Scientist: The site on Mini-ribonuclease 3 from Bacillota is largely helical, with acidic and basic side chains beside nonpolar ones. How can a nanobody cover the greasy parts without stranding a charge away from water?

The target: MMDYRQINPLLLAYVGDAVFDLYVRAKLVKTMQLPVQELHKKATHYVRAAGQDAALQRLQSQLTETEAEIVRRGRNTKSRVPKNTGPAAYRRATGFEALLGWLYLTGQKARLEELLAQLAIGEEDEK

The starting nanobody: QVQLVESGGALVQPGGSLRLSCAASGFTSSTYAFRWYRQAPGKEREWVAGIGAVFGFTSYEDSVKGRFTISRDDARNTVYLQMNSLKPEDTAVYYCAKISTDPDTPPELYWGQGTQVTVSS

Computed backbone of the complex, before any changes:
Amino acid sequence: MMDYRQINPLLLAYVGDAVFDLYVRAKLVKTMQLPVQELHKKATHYVRAAGQDAALQRLQSQLTETEAEIVRRGRNTKSRVPKNTGPAAYRRATGFEALLGWLYLTGQKARLEELLAQLAIGEEDEK
Amino acid sequence: QVQLVESGGALVQPGGSLRLSCAASGFTSSTYAFRWYRQAPGKEREWVAGIGAVFGFTSYEDSVKGRFTISRDDARNTVYLQMNSLKPEDTAVYYCAKISTDPDTPPELYWGQGTQVTVSS
């Protein structure tokens, strides 16, 4: 199994970004009967840094020690933060993506989807 | 109303096979992840298998790997657990569960009523 300490966390996040984007788009298509333009707007809400930060906060208590360490390494990686993004939210989003990328690249795909399945994507509050 | 109804539990000899079904109603099953749990007499309920909704990845507890297969038929709103090479240690009430993803509450499990599996000579 690939040792996460041997991989630049930004490369893990690079993969994780694509994994999360795919998951969100597929989940929205399965959940909602909307035109593509409207689905794109909703997908952007989840995949942007603030949406990823919210996702990480929802999952944080369920991470294993190893998973939490991967998130921490991604969050602590020095990189240039985009101007229109809060530095703390951006770093937390990078940590989330690094975790997803590591789970994907190491073949832990069932664990990856178990975590993602706990997110409220495309679901309305039903009362 | 949301319902999960398990069926297919039976008395079977060691080495036998059973297929459990979990019929979902009151919601669209295709957007939810599902899990099977089991509870033997006097023991805590334990996770057995899981299946995702989007990618469809499956996972299994170590003692059932290679013997049990979780699957889903979203057209029929049904989740299955195929159990082969059954052992007396597999004797339990088996529960189907879905993961609730209400944005206003923490994730939690919604349970079915269970179906009894007994593996005995």

Colleague: Every structure and binding verdict here is computed, not measured. Numbering runs sequentially along each chain, without an antibody scheme. Substitutions are always in the binder, and the residues they contact are the target's.

Scientist: Is alanine 53 to aspartate, in CDR2, favourable? Ala53 has a backbone hydrogen bond to Glu113.

Colleague: Yes, it is predicted to be favourable, and becomes the running best. Asp53 keeps that bond, forms a salt bridge with Lys27, hydrogen-bonds to Tyr23 and rests against Tyr23 and Ala117. These gains probably outweigh repulsion from nearby Glu113.

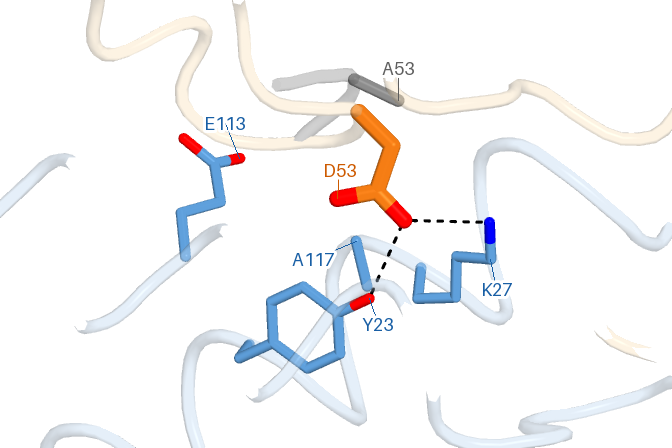
Alanine 53 (gray) to aspartate (orange), with target Tyr23, Lys27, Glu113 and Ala117 in blue. Dashes in these pictures mark polar contacts in a single prediction; the text goes by what most predictions agree on, which may be fewer bonds.

Scientist: What does arginine 35 to aspartate do to predicted affinity? This CDR1 arginine pairs with Glu114.

Colleague: Predicted affinity falls, so Arg35 stays. Asp35 finds no lasting partner, plausibly because it is shorter and shares the glutamate's charge.

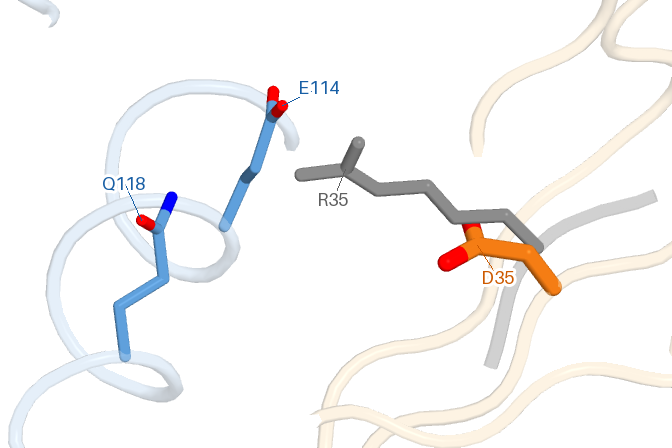
Arginine 35 to aspartate, with target Glu114 and Gln118.

Scientist: Take aspartate 53 to serine, phenylalanine 57 to tyrosine and isoleucine 99 to leucine. Asp53 pairs with Lys27, Phe57 in CDR2 covers Lys109, Ala110 and Glu113, and Ile99 in CDR3 meets Gln118. Would this candidate hold more firmly?

Colleague: No, less firmly, by prediction. Leu99 adds Ala117, but Ser53 loses Lys27 and Tyr23, Tyr57 stops packing against Glu113, and binder Arg35 loses its salt bridge. The missing charge pairs may be responsible.

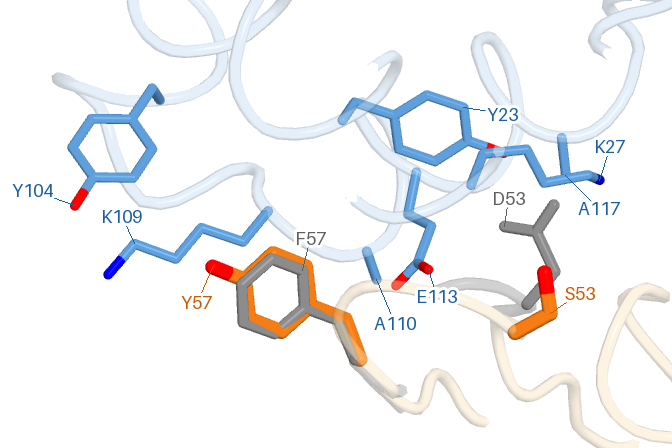
Aspartate 53 to serine and phenylalanine 57 to tyrosine, with target Tyr23, Lys27, Lys109 and Glu113.

Scientist: Should I prioritize serine 29 to phenylalanine, isoleucine 99 to leucine and threonine 101 to serine? Ser29 in CDR1 hydrogen-bonds to the target's Thr31 backbone, Ile99 meets Gln118, and Thr101 in CDR3 hydrogen-bonds to Glu123.

Colleague: There is no particular reason to; predicted binding is about unchanged, and the running best stands. Both hydrogen bonds go, while Leu99 adds Ala117 and the binder gains backbone bonds to Lys30. Gains and losses may cancel.

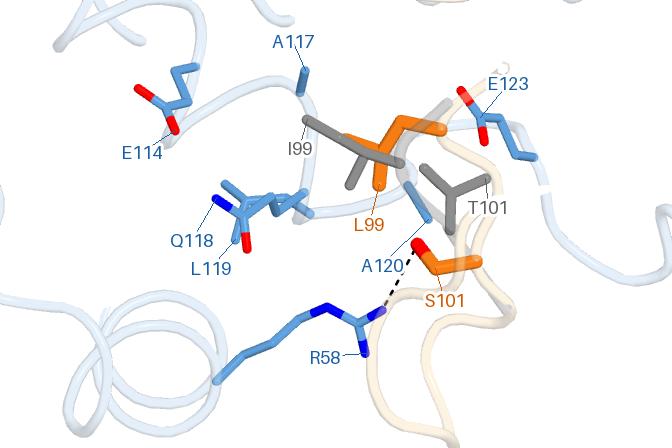
Threonine 101 to serine and isoleucine 99 to leucine, with target Ala117, Gln118 and Glu123.

Scientist: If the running best acquires proline 107 to glutamate, which way does binding move? This CDR3 proline lies against Arg58 and Gln118.

Colleague: Probably nowhere; the prediction stays flat, and Pro107 remains. Glu107 meets Gln62, and binder Pro103 trades Ala120 for Arg58, suggesting a loop that resettles without net benefit.

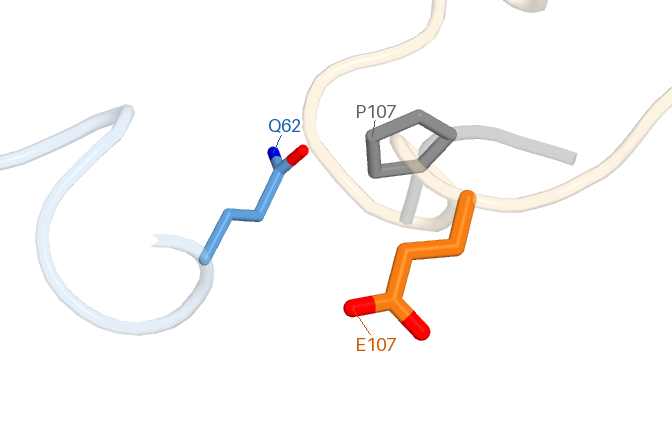
Proline 107 to glutamate near target Gln62, with the old binder laid onto the new pose.

Scientist: Is it favourable to combine threonine 31 to isoleucine, threonine 101 to valine and aspartate 102 to serine? Binder Thr31, in CDR1, contacts Lys27 and Lys30, Thr101 bonds to Glu123, and Asp102 has a backbone bond to Arg58.

Colleague: Yes, favourable as modelled, and all three carry forward. Ile31 keeps Lys30, Ser102 keeps the Arg58 bond, and Val101 exchanges Glu123 for packing against Gln118. Binder Val54 gains a backbone bond to Lys30. Nonpolar packing may help, though this candidate cannot apportion credit.

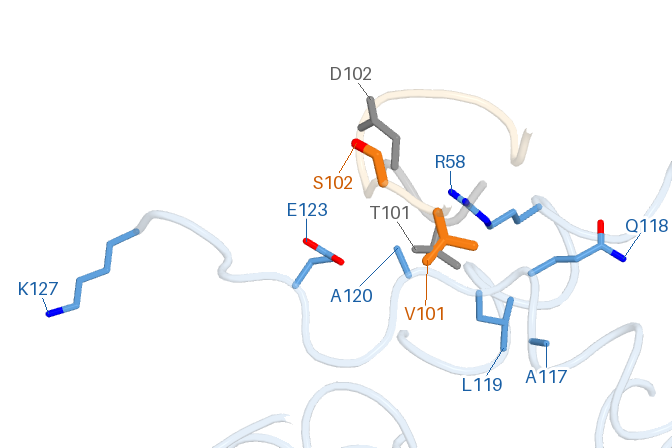
Threonine 101 to valine and aspartate 102 to serine, with target Arg58, Gln118 and Glu123.

Scientist: Describe the effect of isoleucine 31 to glutamine, valine 54 to isoleucine and phenylalanine 55 to arginine. Ile31 touches Lys30; in CDR2, Val54 sits against Tyr23, Ala26 and Lys27, and Phe55 against Leu22, Tyr23 and Glu113.

Colleague: Predicted affinity falls sharply. No reliable bound arrangement emerges, so contacts cannot explain it. Putting arginine's charge into a largely nonpolar patch is one suspect.

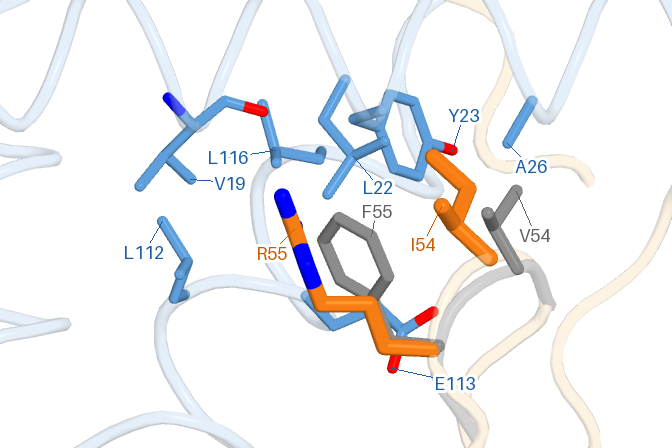
Phenylalanine 55 to arginine and valine 54 to isoleucine, laid onto the earlier pose beside target Leu22, Tyr23 and Ala26.

Scientist: Would the grip be firmer with arginine 35 to tyrosine, serine 59 to threonine and valine 101 to alanine? Here Arg35 only grazes Glu114, Ser59 in CDR2 brushes Ala110, and Val101 leans on Gln118.

Colleague: No, the computed grip is far weaker. Thr59 settles against Ala110, but Tyr35 cannot offer Glu114 a positive charge, and Ala101 loses Gln118. Either could contribute.

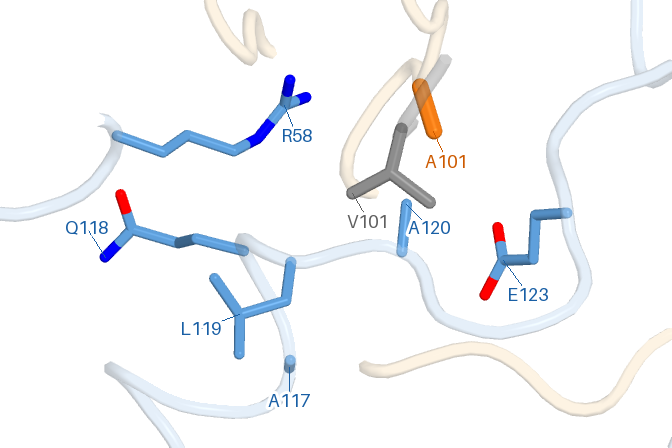
Valine 101 to alanine, with target Gln118, Ala120 and Glu123.

Scientist: Does valine 101 to threonine alone deserve priority? Again, the valine rests on Gln118.

Colleague: No, deprioritize it; predicted binding falls. Thr101 regains the Glu123 hydrogen bond and touches Ala120, but leaves Gln118, while binder Pro103 and Pro107 lose contacts. The two side chains are similar in size, so the hydroxyl may not repay the cost of shedding water.

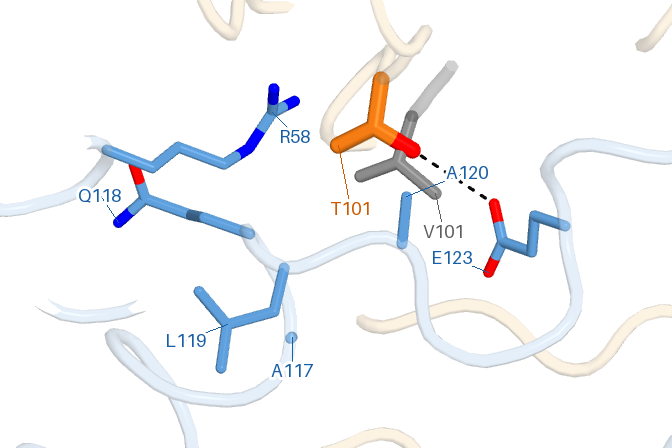
Valine 101 to threonine, with target Gln118, Ala120 and Glu123.

Scientist: Where does binding go with aspartate 53 to proline, glycine 56 to lysine and serine 59 to threonine? Asp53 engages Tyr23 and Lys27, Gly56 has a backbone bond to Glu113, and Ser59 skims Ala110.

Colleague: Steeply downward, the prediction says. Thr59 meets Ala110, but Pro53 loses Tyr23 and Lys27, and Lys56 lands near Lys30. Removing an acid and adding a base probably suits these target lysines poorly.

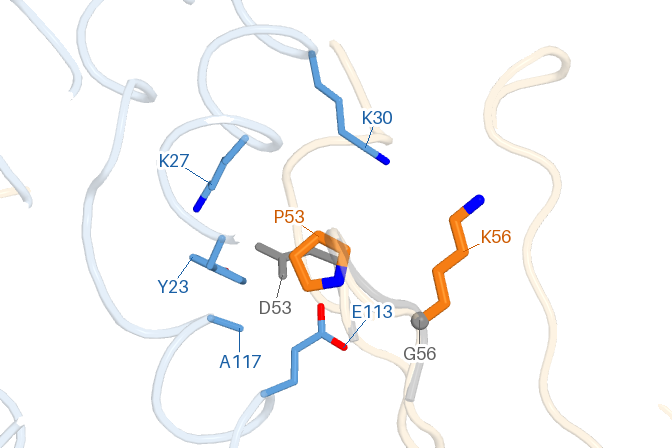
Aspartate 53 to proline and glycine 56 to lysine, with target Tyr23, Lys27 and Lys30.

Scientist: Are isoleucine 99 to leucine, threonine 105 to leucine and glutamate 108 to tyrosine favourable together? Within CDR3, Ile99 now just brushes Ala117, Thr105 has a backbone bond to Arg58, and Glu108 has no stable partner.

Colleague: Yes, the prediction is favourable, making this the running best. Leu99 fits against Ala117 and Gln118, Leu105 keeps the Arg58 bond, and Tyr108 remains unpartnered. Leu99's branching may fit better, but it also appears in earlier candidates that bring no gain, so credit stays with the combination.

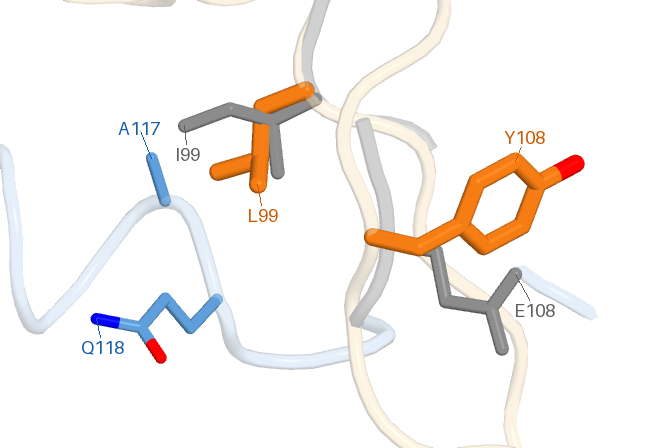
Isoleucine 99 to leucine and glutamate 108 to tyrosine, with target Ala117 and Gln118.

Scientist: How does predicted affinity respond to valine 101 to serine, at the Gln118 contact?

Colleague: Predicted affinity falls. Ser101 makes only glancing contacts, and binder Pro103 loses Ala120. Serine seems too small and polar to replace valine's packing.

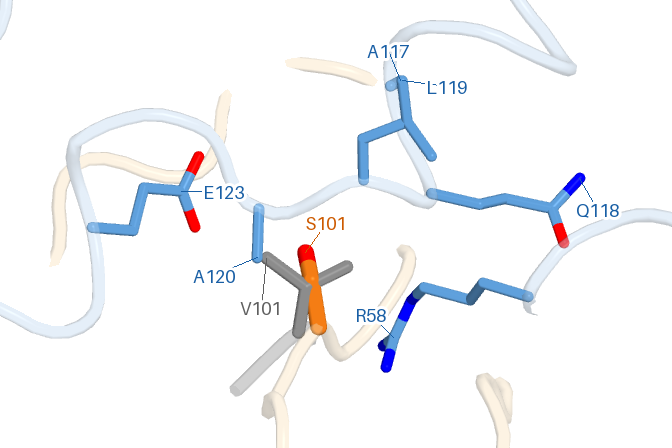
Valine 101 to serine, with target Arg58, Gln118 and Ala120.

Scientist: Would the binder hold more firmly with glycine 52 to arginine? This CDR2 glycine lies just within reach of Glu113.

Colleague: No, it is expected to hold far less firmly. There is no trustworthy pose to inspect, but a long side chain may crowd the loop where its backbone meets Glu113.

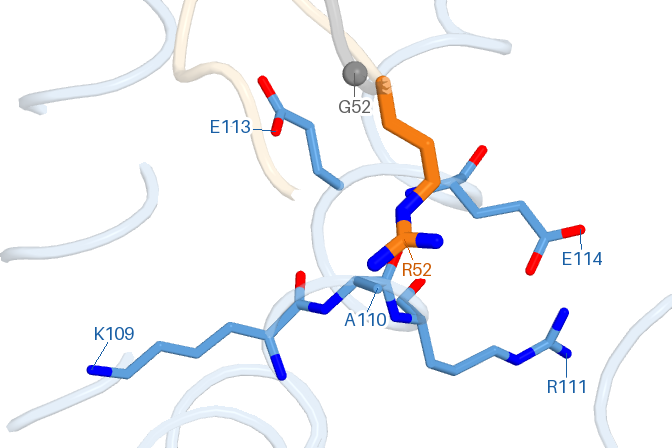
Glycine 52 to arginine, laid onto the earlier pose beside target Ala110, Glu113 and Glu114.

Scientist: Should I prioritize aspartate 53 to valine, valine 101 to serine and serine 102 to glycine? Their present partners include Lys27, Gln118 and Arg58, respectively.

Colleague: No; predicted binding drops steeply, and the binder's placement becomes uncertain. Ser101 is already unfavourable alone, Val53 cannot form a salt bridge, and Gly102 might loosen the loop.

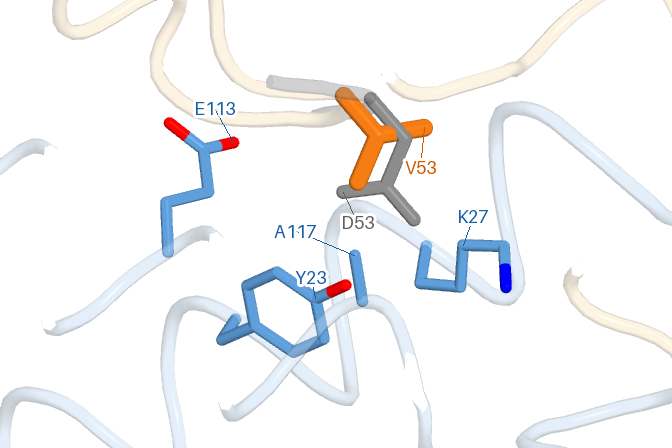
Aspartate 53 to valine, with target Tyr23, Lys27 and Glu113.

Scientist: Suppose the running best acquires arginine 35 to tyrosine, phenylalanine 55 to tyrosine and aspartate 104 to proline. Arg35 pairs with Glu114, Phe55 covers Leu22 and Tyr23, and Asp104 in CDR3 has no regular contact. Which way does binding move?

Colleague: Far downward, as modelled. Tyr55 adds hydrogen bonds to the backbone of Val19 and Tyr23, and Pro104 stays free, but the Glu114 salt bridge and binder Ser102's bond to Arg58 disappear. Those losses may dominate, or burying the new hydroxyl may be costly.

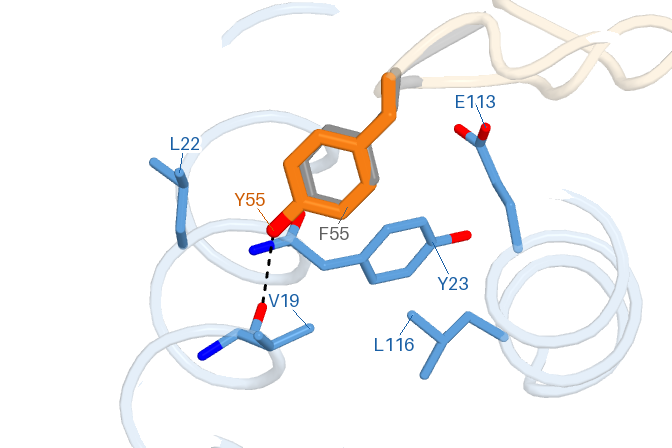
Phenylalanine 55 to tyrosine, with target Val19, Leu22 and Tyr23.

Scientist: Is a candidate with arginine 35 to lysine, phenylalanine 57 to leucine and valine 101 to isoleucine favourable? Arg35 pairs with Glu114, Phe57 covers Lys109, Ala110 and Glu113, and Val101 meets Gln118.

Colleague: No, it is predicted to be strongly unfavourable. Lys35 keeps the salt bridge and Ile101 adds Glu123, while Glu113 loses its packing with position 57 and its backbone bond with binder Asp53. Exact shape may matter, though these modest changes hardly explain so large a drop.

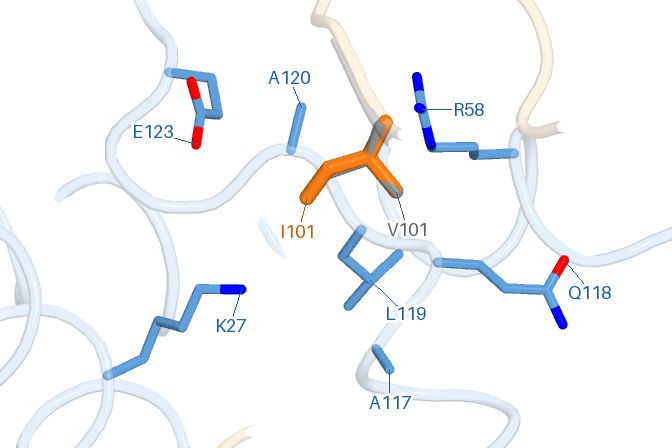
Valine 101 to isoleucine, with target Gln118 and Glu123.

Scientist: Which candidate is best overall?

Colleague: The one carrying Ile31, Asp53, Leu99, Val101, Ser102, Leu105 and Tyr108. Its predicted binding is far better than the starting nanobody's, and its interface is confidently modelled.

Its sequence: QVQLVESGGALVQPGGSLRLSCAASGFTSSIYAFRWYRQAPGKEREWVAGIGDVFGFTSYEDSVKGRFTISRDDARNTVYLQMNSLKPEDTAVYYCAKLSVSPDLPPYLYWGQGTQVTVSS

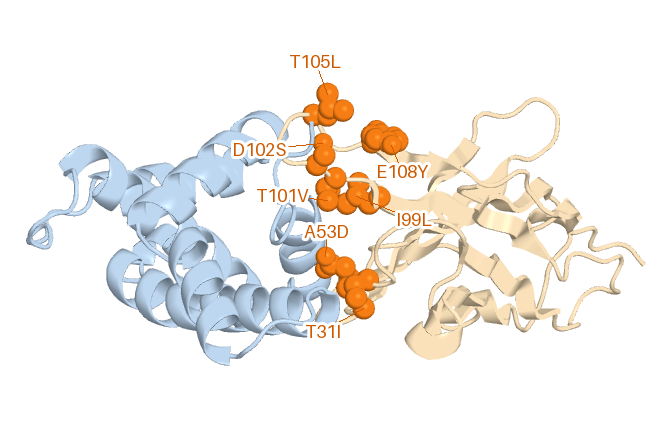
The final complex, with the target pale blue, the binder pale orange and the substituted side chains as orange spheres.

Scientist: So what does this target want from a binder?

Colleague: The predictions favour a CDR2 whose backbone, from positions 53 to 57, hydrogen-bonds to target Glu113. Single substitutions support glycine at binder position 52, aspartate at 53 facing Lys27 and Tyr23, arginine at 35 facing Glu114, and a compact, nonpolar valine at 101 against Gln118. Nonpolar packing by binder Val54, Phe55, Phe57 and Leu99 completes the core of the interface, though that evidence comes from combined substitutions.

They argue against a bulky arginine at 52, an acid at 35 and a hydroxyl at 101, and more tentatively against positive charge at 55 or 56. An extra hydrogen bond or a conservative swap is no assurance of better predicted binding; the favoured designs match the target's charges while keeping the nonpolar fit beside them.